The target was DnaB, a replicative DNA helicase loader from Bacillales, and the sequence used may represent just one of its domains. The binding site was a mostly helical surface with adjoining loops, where nonpolar and charged side chains lay close together.

Target sequence: MKKDLNEPDFIRFCETASPLEMVSELTNGNIRGLEMLALRTLANRRQLPAVVVNVLLVYFFSTFANKVYDRNDLSRMYDYWATKHVLTFAQAKEMTQNDINVLLQRLK

Starting nanobody (VHH): QVQLQESGGGLVQPGGSLRLSCAASGGTDNTISMSWVRQAPGEGREWVSSILWSGGPTFYADSVKGRFTIARDNVKNTLYLLMDSLKSDDTAVYYCAKLVLVDSIDGIWHWGQGTQVTVSS

Co-folded model of the target and the binder:
Amino acid sequence: MKKDLNEPDFIRFCETASPLEMVSELTNGNIRGLEMLALRTLANRRQLPAVVVNVLLVYFFSTFANKVYDRNDLSRMYDYWATKHVLTFAQAKEMTQNDINVLLQRLK
Amino acid sequence: QVQLQESGGGLVQPGGSLRLSCAASGGTDNTISMSWVRQAPGEGREWVSSILWSGGPTFYADSVKGRFTIARDNVKNTLYLLMDSLKSDDTAVYYCAKLVLVDSIDGIWHWGQGTQVTVSS
Repeated sequence: MKKDLNEPDFIRFCETASPLEMVSELTNGNIRGLEMLALRTLANRRQLPAVVVNVLLVYFFSTFANKVYDRNDLSRMYDYWATKHVLTFAQAKEMTQNDINVLLQRLK
Repeated sequence: QVQLQESGGGLVQPGGSLRLSCAASGGTDNTISMSWVRQAPGEGREWVSSILWSGGPTFYADSVKGRFTIARDNVKNTLYLLMDSLKSDDTAVYYCAKLVLVDSIDGIWHWGQGTQVTVSS
């Protein structure tokens, strides 16, 4: 399965997968304690639909899979998308067009 | 409760082959993946290979790609690691690990006790 937000099978995976399934796909099954802690930062957040959360994970882990990162950057991005009312797949996909490192630097 | 038991380790000469097995038992669960992870003496754990339950794709660390094959047998509830062209650097305790979805966002790792592989002339 291609990990590309333009591919129909991957779009369907974003629509159906749990966040942990999505991260497992994005990391090729190499899940560290860091990924578990990062996902846990989202545990009590209910503002974004499941498909939008999965697109957020694609955006984040396209840069950070198998690298060192701040687990709280995931929840910062979540909260930013929530303030922008990102509620559909199409809206979430549009958000991924910006450089995530530039955006995270602004949000800290 | 999930239990994992590895077997098939042993002493082998460089260039040799081994097949590791991981017998899984326990209740029904939402499995995300199963993996092999190894730990050499005095080293941290090193991810070796994974198979994802959704769709079944397999992945390998660069250090073992082309030499090792991960496979599963759903009838026997058994995960395998077929190791060919073994090198001294492959000497380690090999652990089977299973990631199970516990909540919408959370999971739990289940680990076996490990099986020793020693590659030595």

Numbering is sequential along each chain and follows no antibody scheme. At the start, the binder's CDR1 residue Ile32 rested against target Leu20 and Glu21. In CDR2, Ser50 hydrogen-bonded to the backbone of target Gly29, Leu52 lay against target Ser24 and Glu25, and Phe59 met target Asn28, while framework Trp47 contacted target Asn30. In CDR3, Leu99 and Leu101 shared target Leu20, Trp109 met target Ile31, and Ile105 covered a nonpolar patch of target Pro19, Leu39, Leu42 and Ala43.

Each step made one or more replacements in the parent, meaning the best design up to that point. All structures and changes in binding were computed, and none was checked by experiment.

## Step 1: P57R

The CDR2 replacement P57R was predicted to boost binding. Proline had only grazed target Glu25, whereas arginine formed a salt bridge with it and lay against target Met1. Pairing opposite charges apparently outweighed the cost of approaching the target's positive Lys3. This variant became the parent.

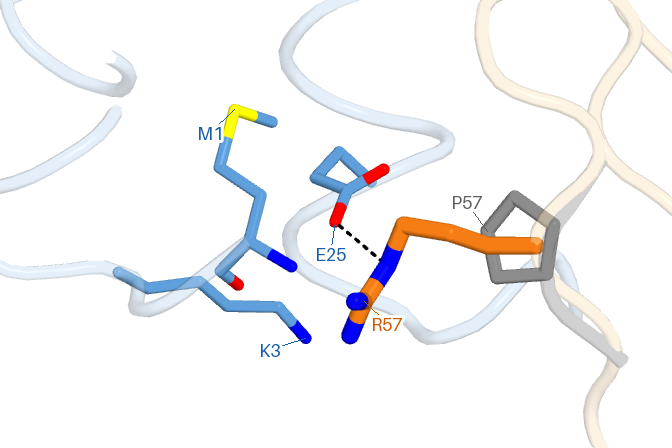
P57R beside target Met1, Lys3 and Glu25, with the old side chain in gray, the new one in orange and target residues in blue. The close-ups each come from a single predicted structure, whose polar contacts are dashed; the discussion ignores those that don't recur across predictions.

## Step 2: L52D

With L52D in CDR2, the design ranked far lower, and the parent was kept. Leucine had rested against target Ser24 and Glu25, but the variant could not be placed reliably on the target. Aspartate probably both removed a nonpolar contact and brought a repelling charge toward Glu25.

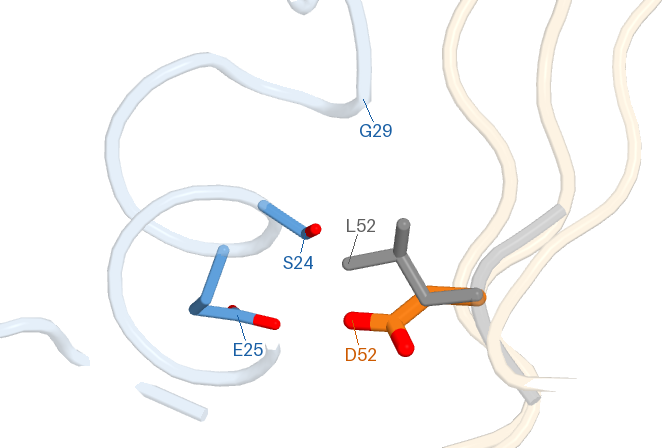
L52D laid onto the parent's pose, near target Ser24, Glu25 and Gly29.

## Step 3: F59L, I105L and W109F

Together, F59L in CDR2 and I105L and W109F in CDR3 were computed to be strongly unfavorable and were dropped. In the parent, Phe59 met target Asn28, Ile105 covered the nonpolar patch, and Trp109 only brushed target Ile31. The variant gave no dependable model of the complex. All three positions stayed hydrophobic, which suggests that size or shape mattered, though no single replacement could be blamed.

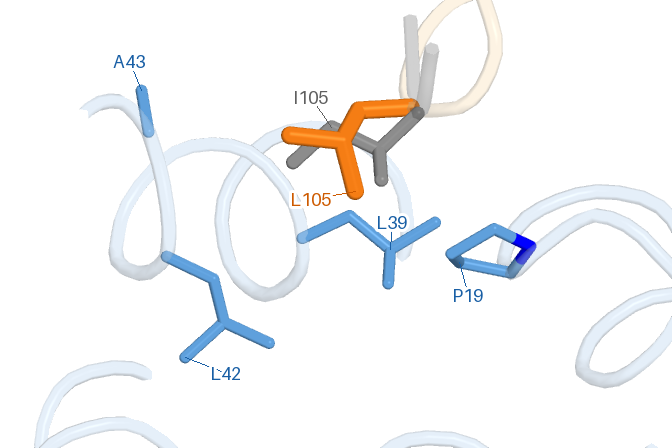
I105L beside target Pro19, Leu39, Leu42 and Ala43.

## Step 4: L52T

The L52T variant was predicted to bind more weakly and was set aside. Where leucine had leaned on target Ser24 and Glu25, the shorter threonine just reached Glu25. Binder Ile105 also lost its contact with target Leu42. Since threonine is uncharged, leucine's reach and nonpolar bulk seemed to matter in their own right.

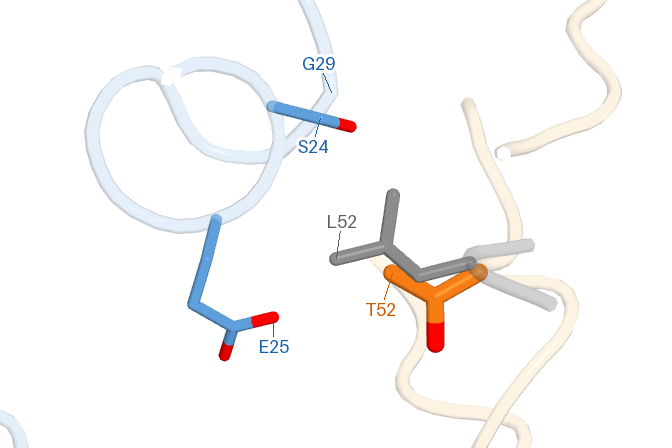
L52T with target Ser24, Glu25 and Gly29.

## Step 5: R57V, L99V and L101K

Combining R57V in CDR2 with L99V and L101K in CDR3 was predicted to diminish binding sharply, so the parent stayed. No trustworthy bound arrangement emerged. Valine could not reproduce the salt bridge from binder Arg57 to target Glu25, and of the leucines against target Leu20, one was shortened and the other exchanged for a charged residue. Any of these could have contributed.

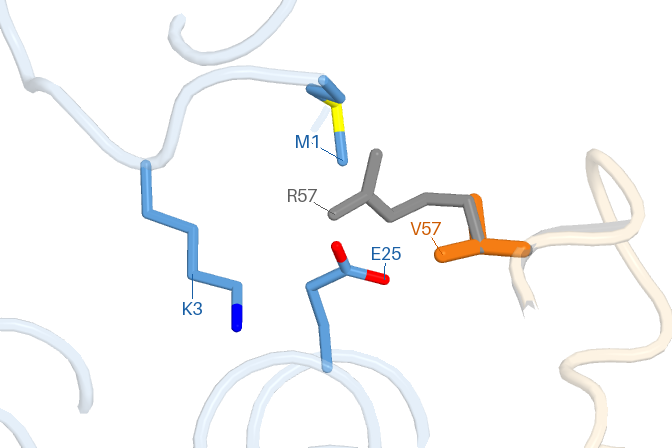
R57V laid onto the parent's pose, near target Met1, Lys3 and Glu25.

## Step 6: I32L

The CDR1 replacement I32L ranked far lower and was rejected. Isoleucine had sat against target Leu20 and Glu21, while the variant's placement was too uncertain to read contacts from. These side chains are the same size but branch at different carbons, so the position appeared sensitive to shape.

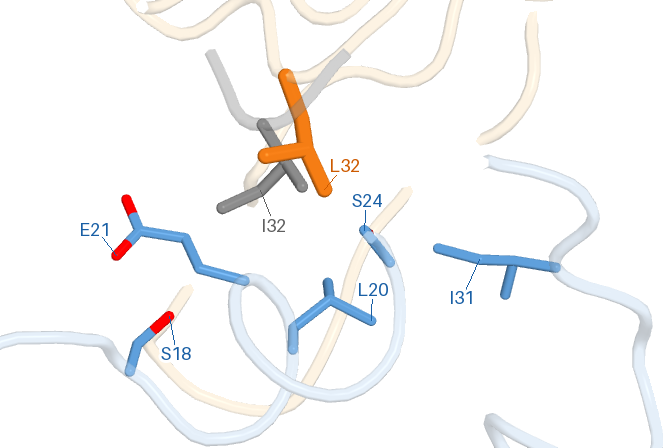
I32L among target Ser18, Leu20, Glu21, Ser24 and Ile31.

## Step 7: D29F, S54R and S104D

A variant carrying D29F, S54R and S104D was predicted to bind more tightly, and all three replacements were carried forward. In CDR2, Ser54 had only skimmed target Phe13 and Glu21. Arginine formed a salt bridge with Glu21 and hydrogen bonds with target Thr16, including its backbone. Position 29 in CDR1 made no lasting contact before or after, and position 104 in CDR3 remained in light contact with target Ser18 and Pro19. Arginine offered the most visible explanation, but its share was not isolated.

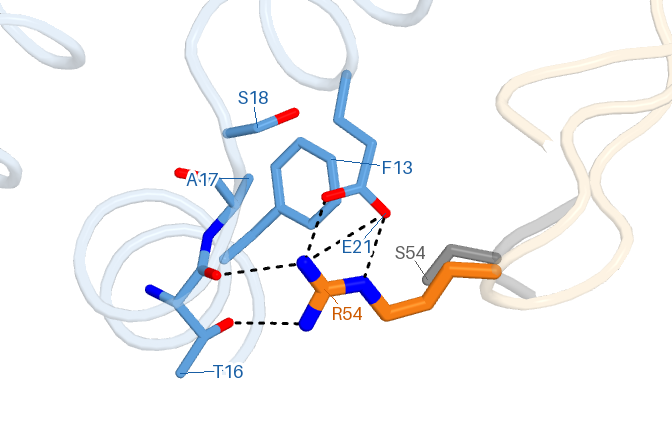
S54R with target Phe13, Thr16, Ala17, Ser18 and Glu21.

## Step 8: R57T

R57T was computed to be unfavorable. In this parent, Arg57 lay against target Met1 and Glu25 and formed a salt bridge with the latter, while threonine kept no steady hold on the target. As in step 1, a long, positive side chain seemed to suit this spot, and arginine was retained.

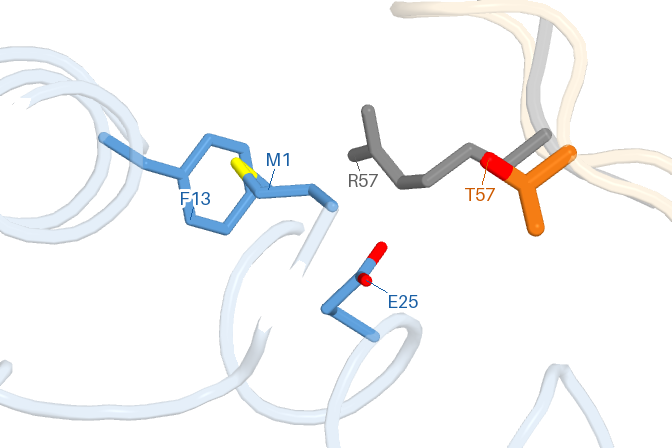
R57T near target Met1, Phe13 and Glu25.

## Step 9: L52E, F59S and D104N

The combination of L52E, F59S and D104N ranked far below the parent and was discarded. Its bound position could not be established. The replaced residues had met target Ser24 and Glu25, target Asn28, and, lightly, target Ser18 and Pro19, respectively. Another acidic side chain beside target Glu25 recalled step 2, although the other replacements may also have played a part.

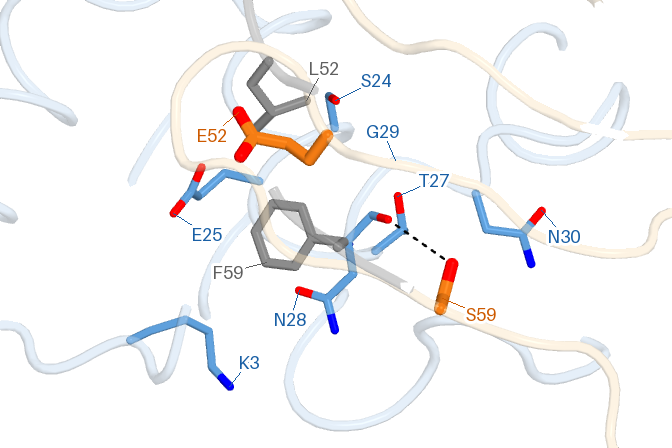
L52E and F59S with target residues including Ser24, Glu25, Asn28 and Gly29.

## Step 10: F59N

F59N left predicted binding about the same. Asparagine rested against target Asn28 as phenylalanine had, suggesting that this contact with a polar loop residue did not require an aromatic ring. With no clear gain, the parent kept Phe59.

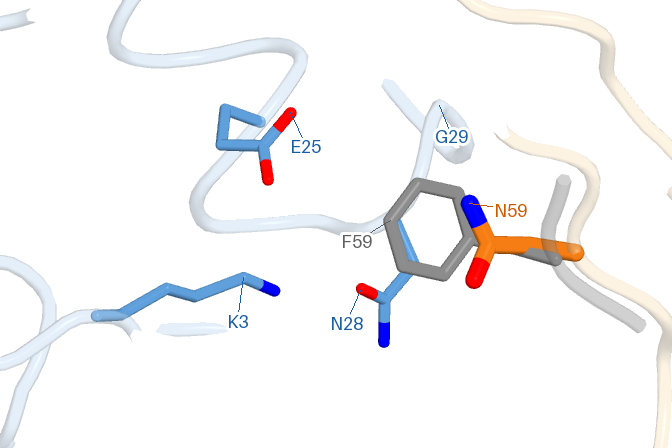
F59N near target Lys3, Glu25, Asn28 and Gly29.

## Step 11: I105Y

With I105Y in CDR3, the design ranked higher and became the parent. In the preceding parent, isoleucine contacted target Pro19, Leu42 and Ala43. Tyrosine kept those contacts and also reached target Leu39 and Val53, so its larger ring probably filled the nonpolar patch more completely. Next door, binder Asp104 settled against target Pro19 and gained a backbone-to-backbone hydrogen bond with target Leu20.

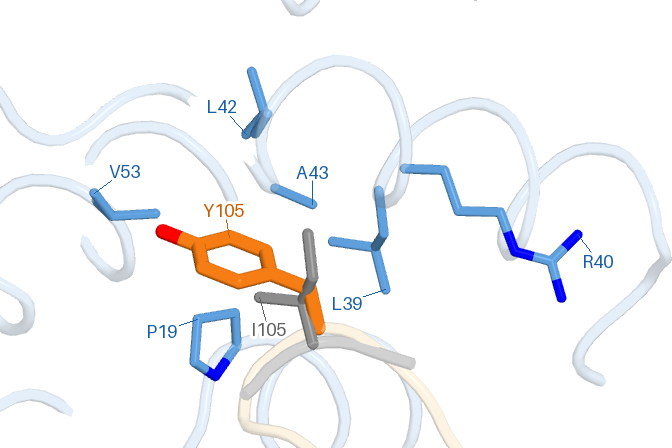
I105Y among target Pro19, Leu39, Arg40, Leu42, Ala43 and Val53.

## Step 12: I32L, R54N and L99I

The variant with I32L, R54N and L99I was predicted to bind much more weakly and was not kept. It yielded no reliable complex. In the parent, Ile32 met target Glu21, Arg54 engaged target Phe13, Thr16 and Glu21, and Leu99 met target Leu20. I32L had been very costly alone in an earlier parent, so this result said little about the other two replacements.

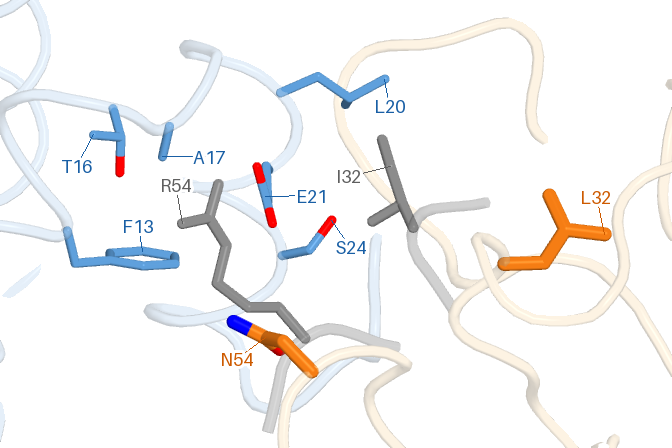
R54N and I32L laid onto the parent's pose, near target residues including Phe13, Thr16, Leu20 and Glu21.

## Step 13: L99N

On its own, L99N was predicted to diminish binding greatly, and Leu99 stayed. This CDR3 leucine had made a hydrophobic contact with target Leu20. The variant could not be positioned with confidence, but a polar amide would plausibly be a poor partner for that hydrocarbon side chain, which offers no hydrogen bonds in exchange for displaced water.

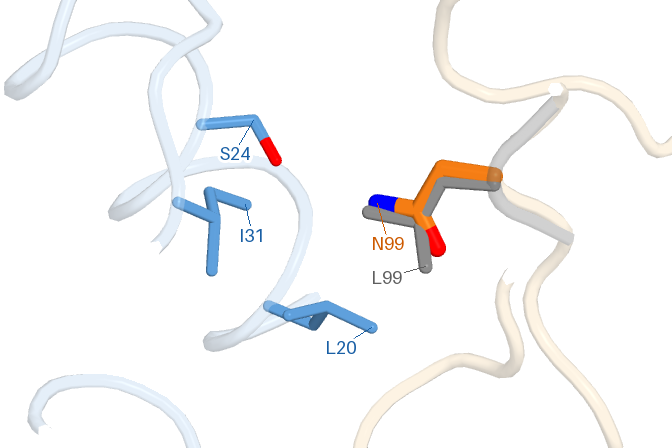
L99N laid onto the parent's pose, near target Leu20, Ser24 and Ile31.

## Step 14: R54Y, Y105I and D106L

R54Y, Y105I and D106L were together computed to be highly unfavorable, leaving the parent unchanged. Binder Tyr54 merely brushed target Glu21, without arginine's salt bridge or its contacts with target Phe13 and Thr16. Binder Ile105 fell short of target Val53. In CDR3, Asp106 had formed a salt bridge with target Arg40, which leucine could only lean against.

Elsewhere, binder Leu101 lost target Ser18, and binder Asp104 lost both target Pro19 and its backbone bond to target Leu20. The decline may have reflected several of these losses.

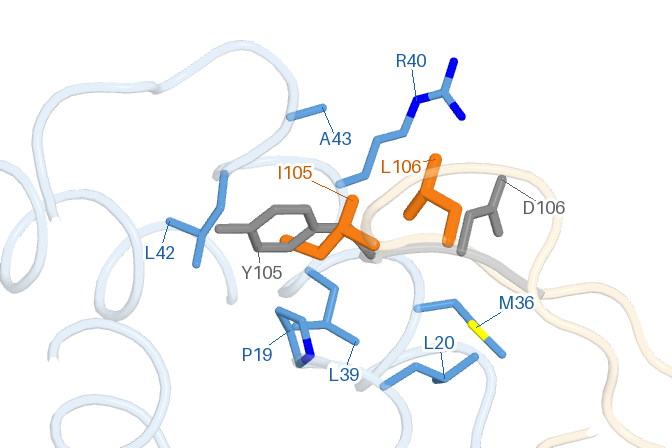
Y105I and D106L with target residues including Pro19, Leu39, Arg40, Leu42 and Ala43.

## Step 15: L52Q, R54G and Y105H

The design bearing L52Q, R54G and Y105H ranked much lower and was dropped. Binder Gln52 traded leucine's nonpolar contacts for hydrogen bonds to target Ser24 and Glu25, Gly54 lost all of arginine's contacts, and His105 covered the nonpolar patch without reaching target Val53. Binder Arg57 settled against target Glu25, losing its backbone bond to target Met1 and its proximity to target Lys3. New hydrogen bonds were evidently not enough to offset the combined changes.

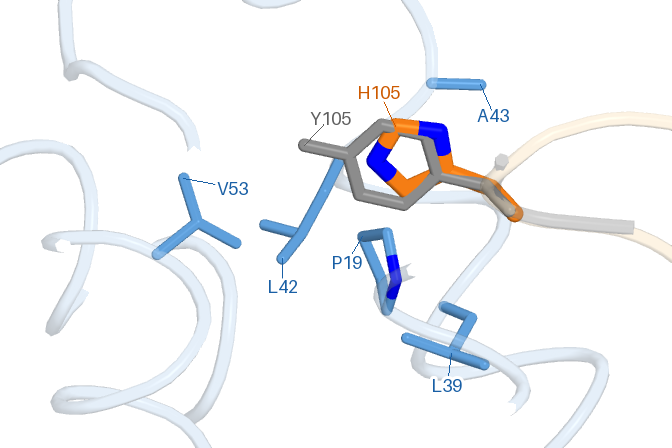
Y105H beside target Pro19, Leu39, Leu42, Ala43 and Val53.

## Step 16: I32L, L99I and D104E

Much weaker binding was predicted for I32L, L99I and D104E together, so the parent was retained. Binder Leu32 touched target Leu20 and Ser24 as well as Glu21, while position 99 switched from target Leu20 to Ile31. Binder Glu104 kept target Ser18 and the backbone bond but lost target Pro19. Binder Leu101 exchanged target Ser18 for Glu21, and binder Trp109 gained target Ile31 and Arg32. These rearranged contacts did not explain so large a drop, although it agreed with the earlier variants containing I32L.

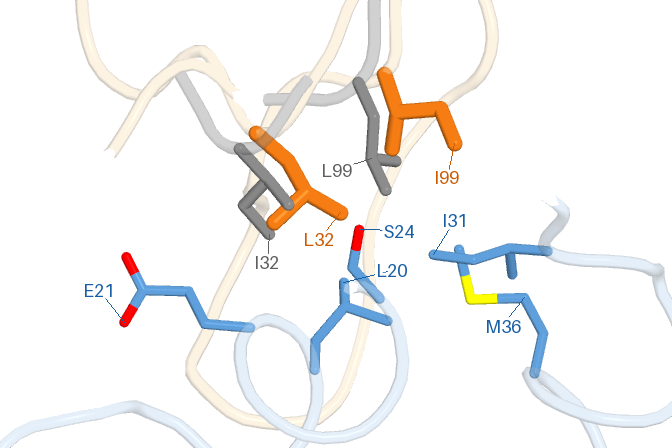
I32L and L99I among target Leu20, Glu21, Ser24, Ile31 and Met36.

## Step 17: R54Y

R54Y alone was predicted to diminish binding. Tyrosine preserved the contact with target Phe13 but lost the hydrogen bond to target Thr16 and the salt bridge with target Glu21. This suggested that the polar interactions were an important part of arginine's contribution, and Arg54 was kept.

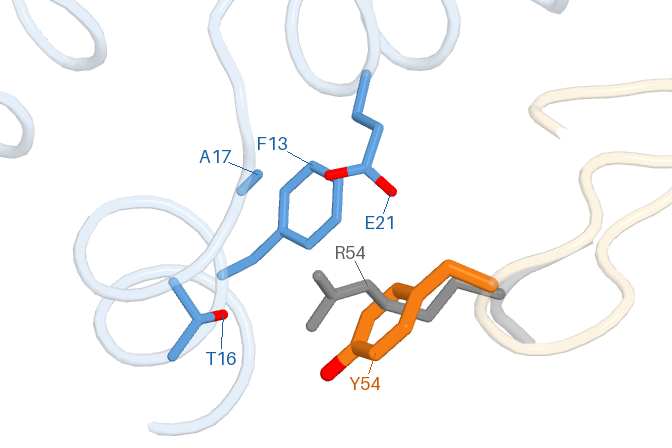
R54Y with target Phe13, Thr16, Ala17 and Glu21.

## Step 18: D104E

The D104E variant ranked about level with the parent and was not adopted. Glutamate gave up aspartate's contacts with target Ser18 and Pro19 but maintained the hydrogen bond to target Leu20. That bond joined backbone atoms, which may explain why a longer side chain was tolerated.

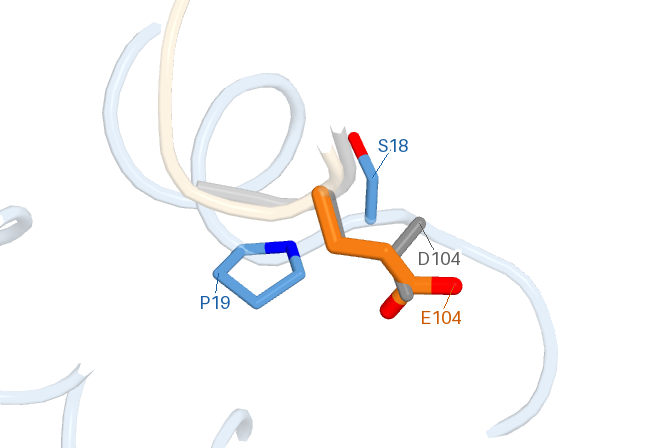
D104E beside target Ser18 and Pro19.

## The resulting design

The best design overall came from step 11. It carried D29F, S54R, P57R, S104D and I105Y, ranked far higher than the start, and had a confidently predicted interface.

Final sequence: QVQLQESGGGLVQPGGSLRLSCAASGGTFNTISMSWVRQAPGEGREWVSSILWRGGRTFYADSVKGRFTIARDNVKNTLYLLMDSLKSDDTAVYYCAKLVLVDDYDGIWHWGQGTQVTVSS

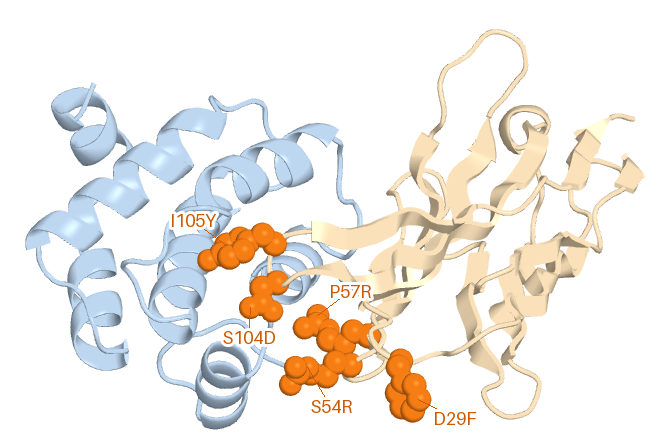
The whole final complex, with the target in pale blue, the binder in pale orange and the side chains that differ from the start as orange spheres.

## What this target wants from a binder

The predictions favored well-fitted hydrophobic side chains: binder Ile32 beside target Glu21, Leu52 against target Ser24 and Glu25, Leu99 against target Leu20, and a large aromatic Tyr105 over target Pro19, Leu39, Leu42, Ala43 and Val53. They also favored long, positive side chains facing the target's acids, with binder Arg54 at Glu21 and binder Arg57 at Glu25.

Binder Leu101 on target Leu20 and binder Asp106 at target Arg40 belonged to the interface too, but were changed only in combinations, and the contacts of binder Trp47 and Ser50 went untested. The binder tolerated asparagine at position 59 and glutamate at 104.

The predictions argued against shorter polar or acidic residues at binder position 52, a polar residue at 99, and giving up either arginine. They also disfavored leucine at 32, where even a change in branching carried a large predicted cost.